# Editing a nanobody against a Cytophagales ClpS protein

The target was an adaptor protein ClpS core domain-containing protein from Cytophagales, and the sequence used may represent one domain of it. The binder was a nanobody (VHH) of 114 residues.

Target sequence: MQTIYANQKALPSRKQLTETLIETITESEEQLDASLERELVLFKDEKNELDYIINTLIQVCKLSSGDAFDVVSEANAKGHSTITTGTFNELKPLRKGVCDKNIWVEIL

Starting binder: QVQLVESGGGLVQAEGSLRLSCLVSGDTFGANSLGWYRQAPGKQREFVARIAFNGDLYYADSVRGRFTISKDNSKKTLYLQMGSLQPEDTAVYYCRLSGRRSYWGQGTQVTVSS

The predicted pose of the binder on its target:
Amino acid sequence: MQTIYANQKALPSRKQLTETLIETITESEEQLDASLERELVLFKDEKNELDYIINTLIQVCKLSSGDAFDVVSEANAKGHSTITTGTFNELKPLRKGVCDKNIWVEIL
Amino acid sequence: QVQLVESGGGLVQAEGSLRLSCLVSGDTFGANSLGWYRQAPGKQREFVARIAFNGDLYYADSVRGRFTISKDNSKKTLYLQMGSLQPEDTAVYYCRLSGRRSYWGQGTQVTVSS
């Protein structure tokens, strides 16, 4: 999935949006040890149905149904939402599982 | 609602040992990371140890080899076994559950006398 958007340099890209989000997240007071607390972030998705995304987060990320609903609703309303936090090694398989379902997520 | 309650703190002599416990109540013990932090008077809270939700263990350099983090999922309890304690380990120790949201306990005092 990631190779597709790497070729878009002239328009606002997922990379540019991701870098802007990284700057915002880095300023968060809740990160007491940023080297150990990366974020898995869901981005707004206009192609998939919301229930499909919700069920994917429950199955892959083990969120409760309430948390999955909140994440998807927030991403739809605000453009992005944090699924969970952890180290890169913790988040990598979660990111892969969600991306394999054609849902846009990033580790930031 | 998630609540974290630490216990097991107290006064111990240098080179002694102590075991801290953190009981996690609520419905979110599984797919979250659990850890210990500490704060000495006049200092910022600092990382001590962490169990990632995939089982990986992380320790601050200052405690590596002396402290052991573990958990018991059936009892919903996080542990910190502290050995070879030194006066510099004196602090309030906090349990933390981290994931989509972060939750902290109220802390337990550990005092290491020389």
């Amino acid at each position: 999935m990631q190779t597709i958007y790497a070729n878009q340099k002239a328009l606002p890209s997922r990379k540019q949006l991701t870098e802007t989000l990284i700057e915002t997240i880095t300023e968060s007071e809740e990160q007491l040890d940023a080297s150990l607390e990366r974020e898995l972030v869901l981005f707004k998705d206009e192609k998939n149905e919301l229930d499909y995304i919700i069920n994917t987060l429950i199955q892959v990320c083990k969120l409760s149904s309430g948390d999955a609903f909140d994440v998807v609703s927030e991403a739809n309303a605000k453009g992005h939402s944090t699924i969970t936090t952890g180290t890169f090694n913790e988040l990598k398989p979660l990111r892969k599982g969600v991306c394999d379902k054609n849902i846009w997520v990033e580790i930031l | 609602q998630v609540q974290l309650v630490e216990s097991g703190g107290g006064l111990v002599q240098a080179e002694g040992s102590l075991r801290l416990s953190c009981l996690v109540s609520g419905d979110t013990f599984g797919a979250n990371s659990l850890g210990w932090y500490r704060q000495a008077p006049g200092k910022q809270r600092e990382f001590v140890a962490r169990i990632a939700f995939n089982g990986d263990l992380y320790y601050a350099d200052s405690v590596r080899g002396r402290f052991t983090i573990s958990k018991d999922n059936s009892k919903k309890t996080l542990y910190l076994q502290m050995g070879s304690l030194q006066p510099e380990d004196t602090a309030v120790y906090y349990c933390r559950l981290s994931g989509r949201r972060s939750y902290w306990g109220q802390g337990t005092q550990v005092t290491v006398s020389s």

The site centred on a target strand, T82 to G86. Around it lay helices bearing E29, D33, L36, D67, V71, E90 and L94, and loops bearing E37, K62 to S64, and T87. Both chains are numbered sequentially, without an antibody numbering scheme. All structures and outcomes were computed, and none was measured.

## Trial 1: R100S

In the binder's CDR3, R100 lay against target V71, formed a salt bridge with E74 and hydrogen-bonded to the T82 backbone. Placed in the starting design, R100S shifted predicted binding very unfavorably. The variant had no reliable pose, and the edit was dropped. Serine probably lacked both the reach and the charge to replace arginine.

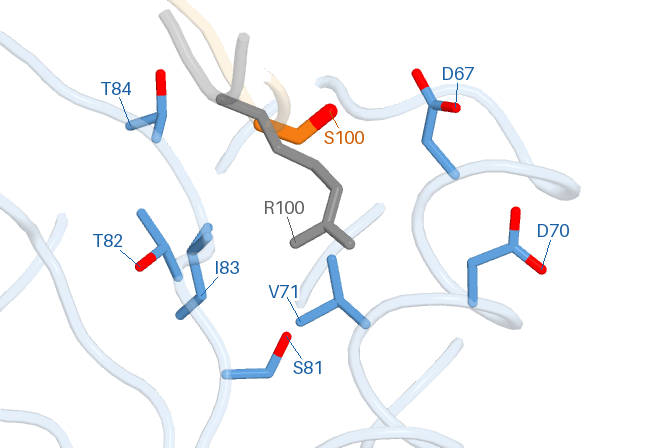
R100S is shown near target D67, V71 and T82, with the old side chain gray, the new one orange and target residues blue. Throughout, dashed lines are the polar contacts of just the one model drawn; the text follows the consensus of the predictions, so the two can differ.

## Trial 2: F53S and R96K

Binder F53, in CDR2, rested on target E90 and L94, with its backbone hydrogen-bonded to E90. R96, in CDR3, formed a salt bridge with target E37. For predicted binding, F53S with R96K was detrimental, and neither was kept. The new contacts were uncertain. Lost aromatic packing, lysine's shorter reach, or both could have been responsible.

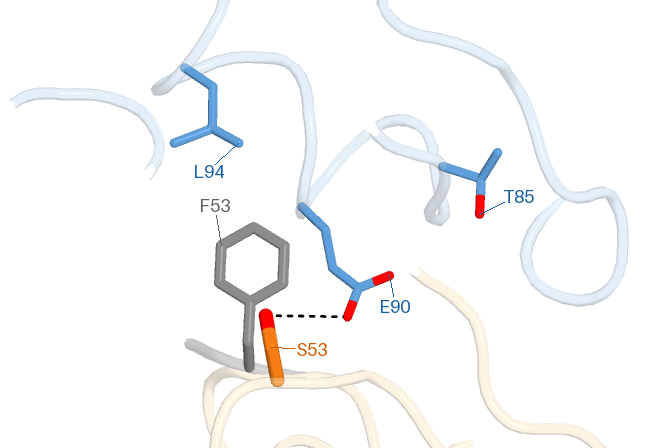
F53S is shown with target T85, E90 and L94.

## Trial 3: G99Q and R100T

The backbone of binder G99, in CDR3, hydrogen-bonded to target T85, while R100 engaged target V71, E74 and T82. Following G99Q and R100T, the target was predicted to be bound far worse than by the starting design. No dependable pose emerged, and both edits were discarded. Losing R100 had been very costly by itself, so the glutamine's share could not be judged.

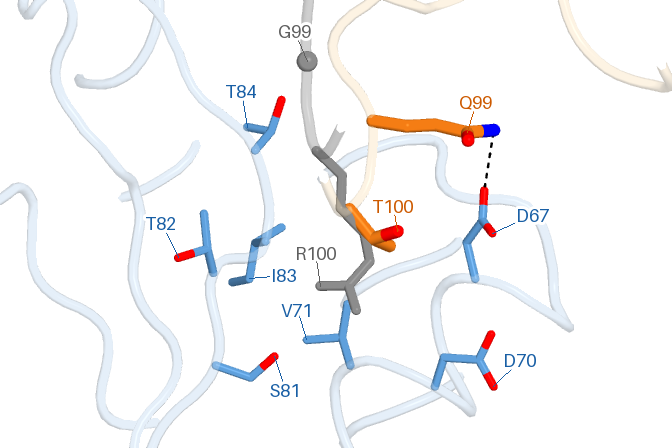
R100T and G99Q are shown near target D67, V71 and T82 to T84.

## Trial 4: S33T and D56E

Binder S33, in CDR1, hydrogen-bonded to target E90, and D56, in CDR2, only grazed target N89. With S33T and D56E, the target was expected to be held more weakly. The binding geometry was unresolved, and the pair was dropped. Both edits preserved the functional group while adding a carbon, which suggested limited room at one position or the other.

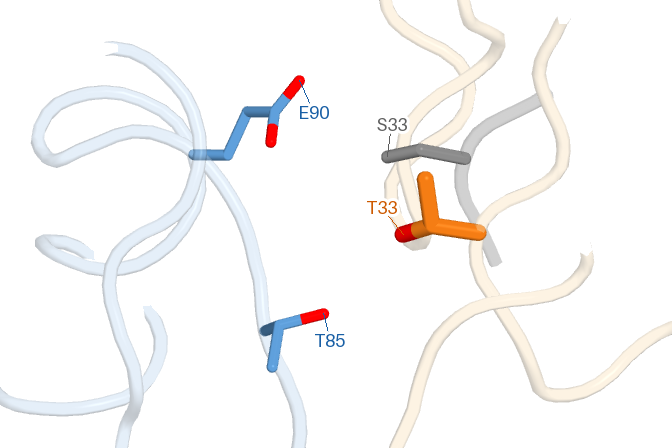
S33T is shown beside target T85 and E90.

## Trial 5: R96Y

This edit put tyrosine in place of the CDR3 arginine that paired with target E37. When R96Y was introduced, the modelled complex was weaker. The tyrosine could not be placed with confidence, and R96 was retained. A neutral ring cannot form a salt bridge, so it plausibly suited the acidic partner less well.

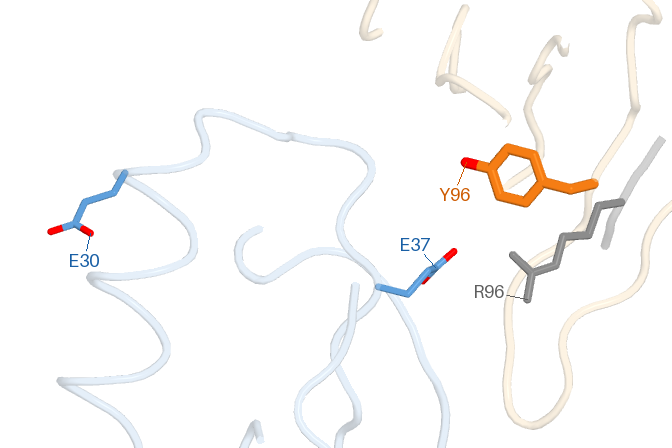
R96Y is shown with target E30 and E37.

## Trial 6: R50N and S102N

Binder R50, in CDR2, formed salt bridges with target E37 and E90 and hydrogen-bonded to the L36 backbone. S102, in CDR3, had no persistent target contact. The double asparagine edit, R50N with S102N, greatly weakened predicted binding. It gave no trustworthy pose and was rejected. Removing a positive charge from between the glutamates was the likelier cause, although it was not isolated.

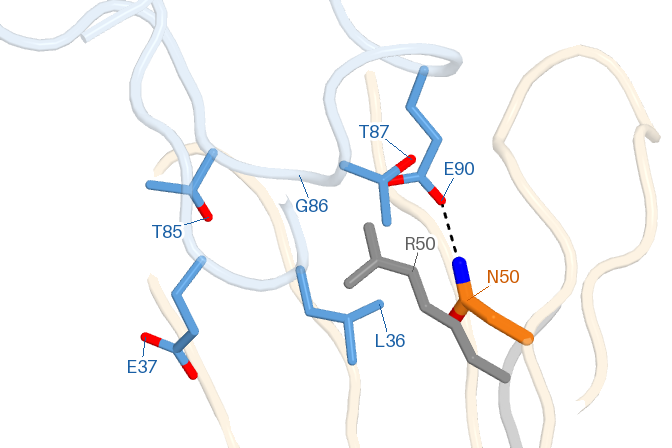
R50N is shown among target L36, E37, T87 and E90.

## Trial 7: R50K and A52V

Both edits fell in CDR2, where R50 bridged target E37 and E90 and binder A52 sat against E90. Placed in the best design so far, R50K and A52V shifted computed binding unfavorably. Their contacts could not be established, and neither was kept. Lysine may have preserved the charge without arginine's hydrogen-bonding geometry, or valine may have crowded E90.

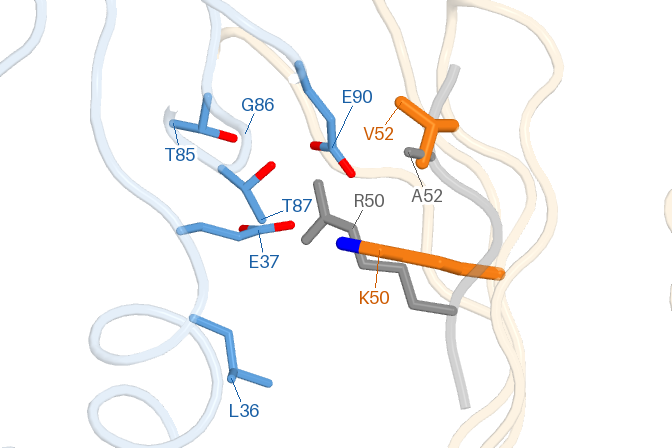
R50K and A52V are shown with target L36, E37, T85 and E90.

## Trial 8: G99N and R100H

These CDR3 edits replaced the glycine bonded to target T85 and the arginine that reached target V71, E74 and T82. As far as predicted binding went, G99N with R100H was highly detrimental. The variant lacked a well-defined pose and was set aside. Histidine is shorter than arginine and mostly uncharged at neutral pH, which probably mattered, though the asparagine may have contributed.

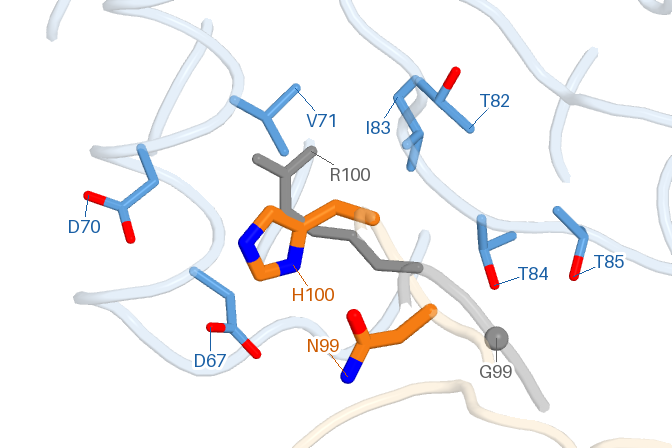
R100H and G99N are shown near target D67, V71, T82 and T85.

## Trial 9: R100Q

Glutamine replaced binder R100, which had paired with target E74 and contacted V71 and the T82 backbone. Following R100Q, the target was expected to be bound much worse than by the starting design, which therefore stayed in place. No credible pose was obtained. Since even a fairly long hydrogen-bond donor did not suffice, the position appeared to need arginine's charge, its full length, or both.

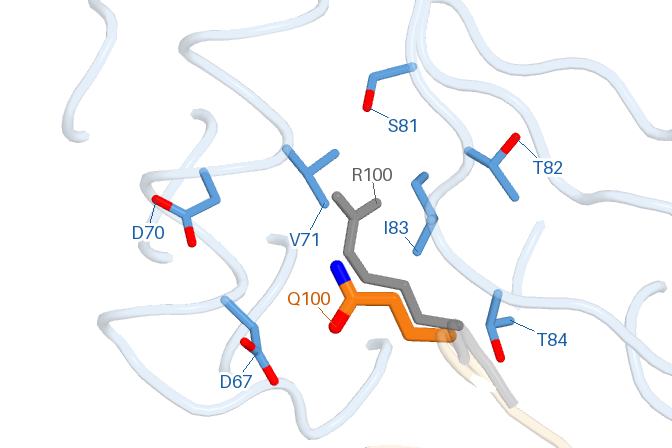
R100Q is shown with target D67, D70, V71 and T82.

## Trial 10: F29S

Binder F29, in CDR1, made no lasting contact with the target. With F29S, the target was predicted to be held more tightly, and this variant became the best design so far.

S29 settled against target S64 and the pose shifted. Binder N32 gained hydrogen bonds to target T84 and the T85 backbone, and R100 traded packing on target V71 for L63. Hydrogen bonds were lost between the binder's F53 backbone and target E90, and between binder S98 and target E37. Removing the ring may have let CDR1 seat more closely along the target strand.

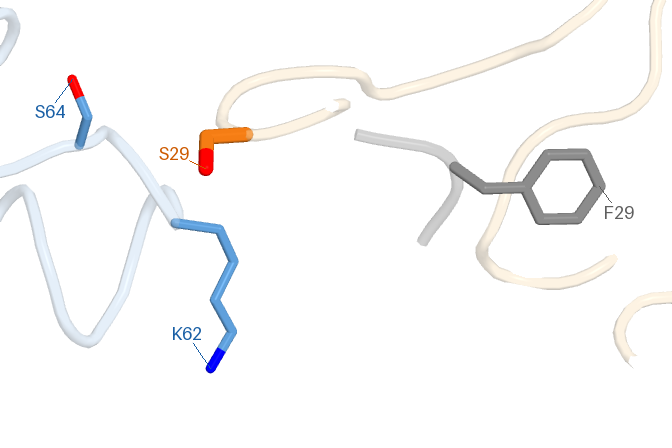
F29S is shown near target K62 and S64, with the old binder laid onto the new pose.

## Trial 11: G30L and G99Q

In the design carrying S29, G30 of CDR1 and G99 of CDR3 made backbone-to-backbone hydrogen bonds with target K62 and T85, respectively. When G30L and G99Q were introduced, the computed complex was far weaker. Its arrangement was uncertain, and both glycines were retained. A side chain at either position might have obstructed the close backbone approach or disfavored the loop shape it required.

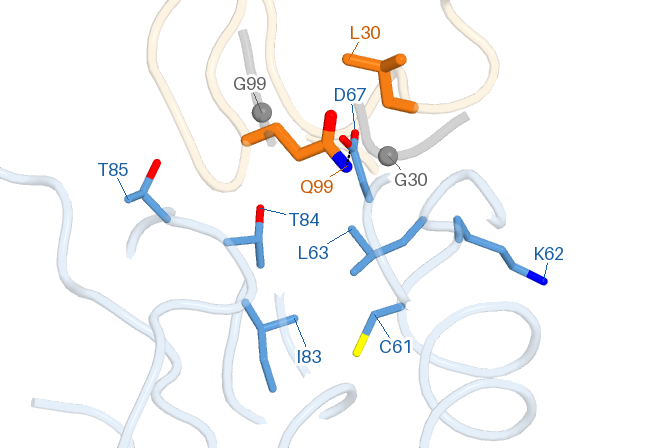
G99Q and G30L are shown with target K62, L63, T84 and T85.

## Trial 12: Y58K

Binder Y58, in CDR2, leaned on target A34 and hydrogen-bonded to T87. The aromatic-to-basic edit Y58K sharply weakened predicted binding. The lysine had no reliable placement, and the edit was dropped. Despite the acidic target residues nearby, a flexible positive side chain apparently could not stand in for tyrosine's flat ring and hydroxyl.

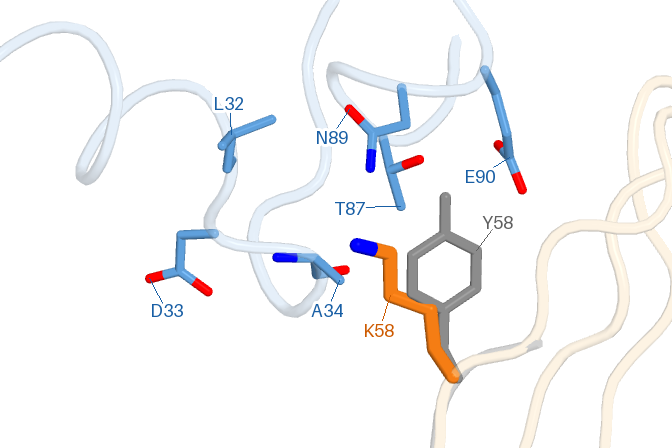
Y58K is laid onto the earlier design's pose, near target D33, A34, T87 and E90.

## Trial 13: Y58Q and R100L

Binder Y58 contacted target A34 and T87. In the shifted pose, binder R100 lay along target L63, D67 and T84, formed a salt bridge with D67 and hydrogen-bonded to the T82 and I83 backbone, while its own backbone bonded to T84. Placed in the best design so far, Y58Q and R100L shifted modelled binding very unfavorably. No settled pose resulted, and both were discarded. Leucine's lack of charge and polar groups was a likely cause, possibly compounded by loss of the tyrosine ring.

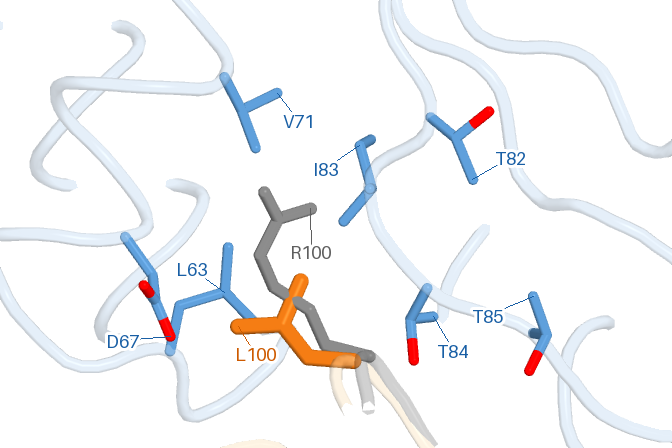
R100L is laid onto the earlier design's pose, beside target L63, D67 and T82 to T85.

## Trial 14: Y58I and R100L

Aliphatic residues replaced both binder Y58, at target A34 and T87, and binder R100, between target D67 and the strand. For predicted binding, Y58I with R100L was severely detrimental. The contacts were again undefined, and the pair was rejected. Isoleucine did not rescue a design carrying L100, which suggested that hydrophobic packing alone could not replace the original interactions.

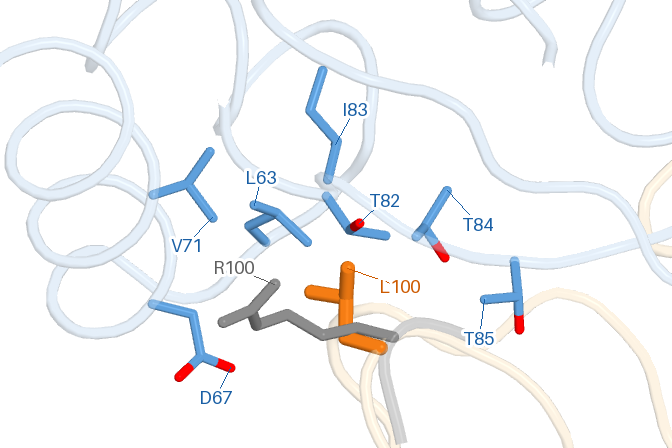
R100L is shown with target L63, D67, V71 and T84, with this variant laid onto the earlier design's pose.

## Trial 15: S29R and A52G

Binder S29, in CDR1, touched target S64, and A52, in CDR2, rested on target E90. Following S29R and A52G, the target was predicted to be bound far better than by the best design so far. Both edits were carried forward.

R29 still lay against S64, G52 only brushed E90, and binder framework residue F47 gained packing on target D33. These modest changes did not explain the size of the gain. Extra positive charge may have suited the largely acidic site, or removing the methyl group may have eased the fit at E90, but neither edit was tested alone.

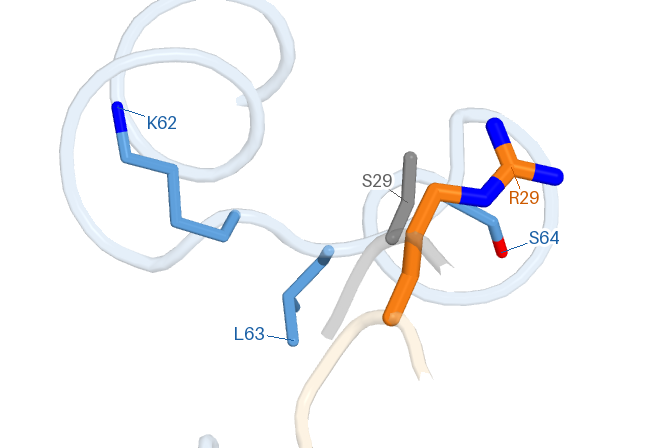
S29R is shown with target K62, L63 and S64.

## Trial 16: N32G

Binder N32, in CDR1, hydrogen-bonded to target T84 and the T85 backbone. With N32G, the target was expected to be held more weakly, and the edit was not adopted.

G32 made no consistent contact, and the pose moved. Binder F47 and R50 gained packing on target L36, and the F53 backbone bonded to target E90. However, backbone hydrogen bonds from binder G30 to target T84 and from binder G99 to target T85 were lost, as was R100's packing on target L63. The asparagine therefore seemed to help align both CDR1 and CDR3 on the strand.

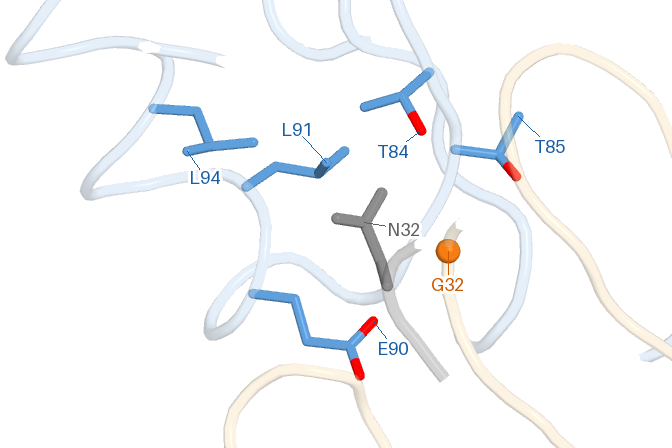
N32G is shown near target T84, T85 and E90.

## Trial 17: R29L and R50N

Binder R29 rested on target S64, and binder R50 formed salt bridges with target E37 and E90. When R29L and R50N were introduced, the modelled complex was much weaker, and neither was kept.

L29 only skimmed target K62, and N50 had no stable partner. In the altered pose, the binder's A31 backbone bonded to target T84, and binder F53 gained packing and a backbone hydrogen bond with target E90. Binder G30 and N32 lost their bonds to T84, and N32 also released T85. The missing salt bridges were a plausible cause, in line with trial 6, but R29L may have shared the cost.

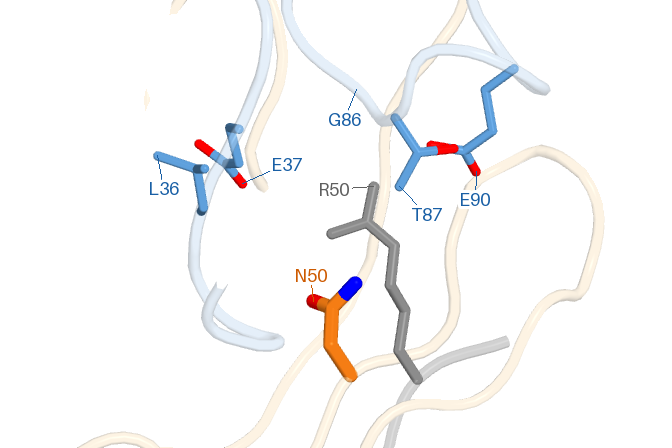
R50N is shown with target L36, E37 and E90.

## Trial 18: R101P

Binder R101, in CDR3, formed a salt bridge with target D67. The proline edit R101P greatly weakened predicted binding. No convincing pose was found, and R101 was retained. Proline removed the charge and also constrains the backbone, so it may have disturbed neighbouring binder G99 and R100 as well.

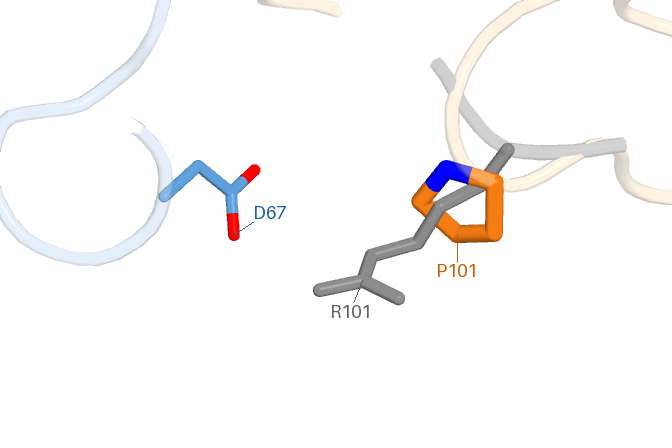
R101P is laid onto the earlier design's pose, beside target D67.

## The final design and what the target favored

The best design overall came from trial 15 and differed from the start by F29R and A52G. It was predicted to bind far better than the starting design, with a confidently modelled interface.

Final binder: QVQLVESGGGLVQAEGSLRLSCLVSGDTRGANSLGWYRQAPGKQREFVARIGFNGDLYYADSVRGRFTISKDNSKKTLYLQMGSLQPEDTAVYYCRLSGRRSYWGQGTQVTVSS

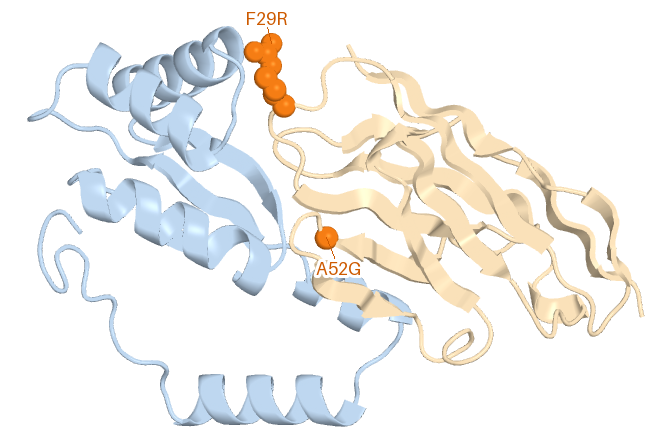
The whole final complex is shown with the target pale blue, the binder pale orange and the side chains that differ from the start as orange spheres.

The predictions favored a binder that hydrogen-bonded along the target strand and met the surrounding acidic residues with arginines. Binder R100 did both, engaging target T82 to T84 and D67, and every variant lacking it fared far worse. Binder R101 also paired with D67, while R50 bridged target E37 and E90, although R50 was only ever changed alongside another residue. In the starting pose, arginine was also preferred to tyrosine at binder position 96.

Along the strand and adjacent loop, the favored binder had an amide side chain at 32 and glycines at 30 and 99, with the evidence for the glycines coming from paired edits. Tyrosine at 58 supplied packing on target L36 and T87. At binder position 29, serine was preferred to phenylalanine, and arginine combined with glycine at 52 did better still. The framework contacts, F47 with target D33 and A60 and S62 with target E29, went untested, as did the possible repulsion between binder E46 and target E29.

The predictions argued against replacing the interface arginines with shorter or neutral residues, putting proline at 101, removing the amide at 32, exchanging Y58 for lysine, or enlarging the backbone-bonded glycines together. They favored keeping that polar network intact, with R29 and G52 beside it.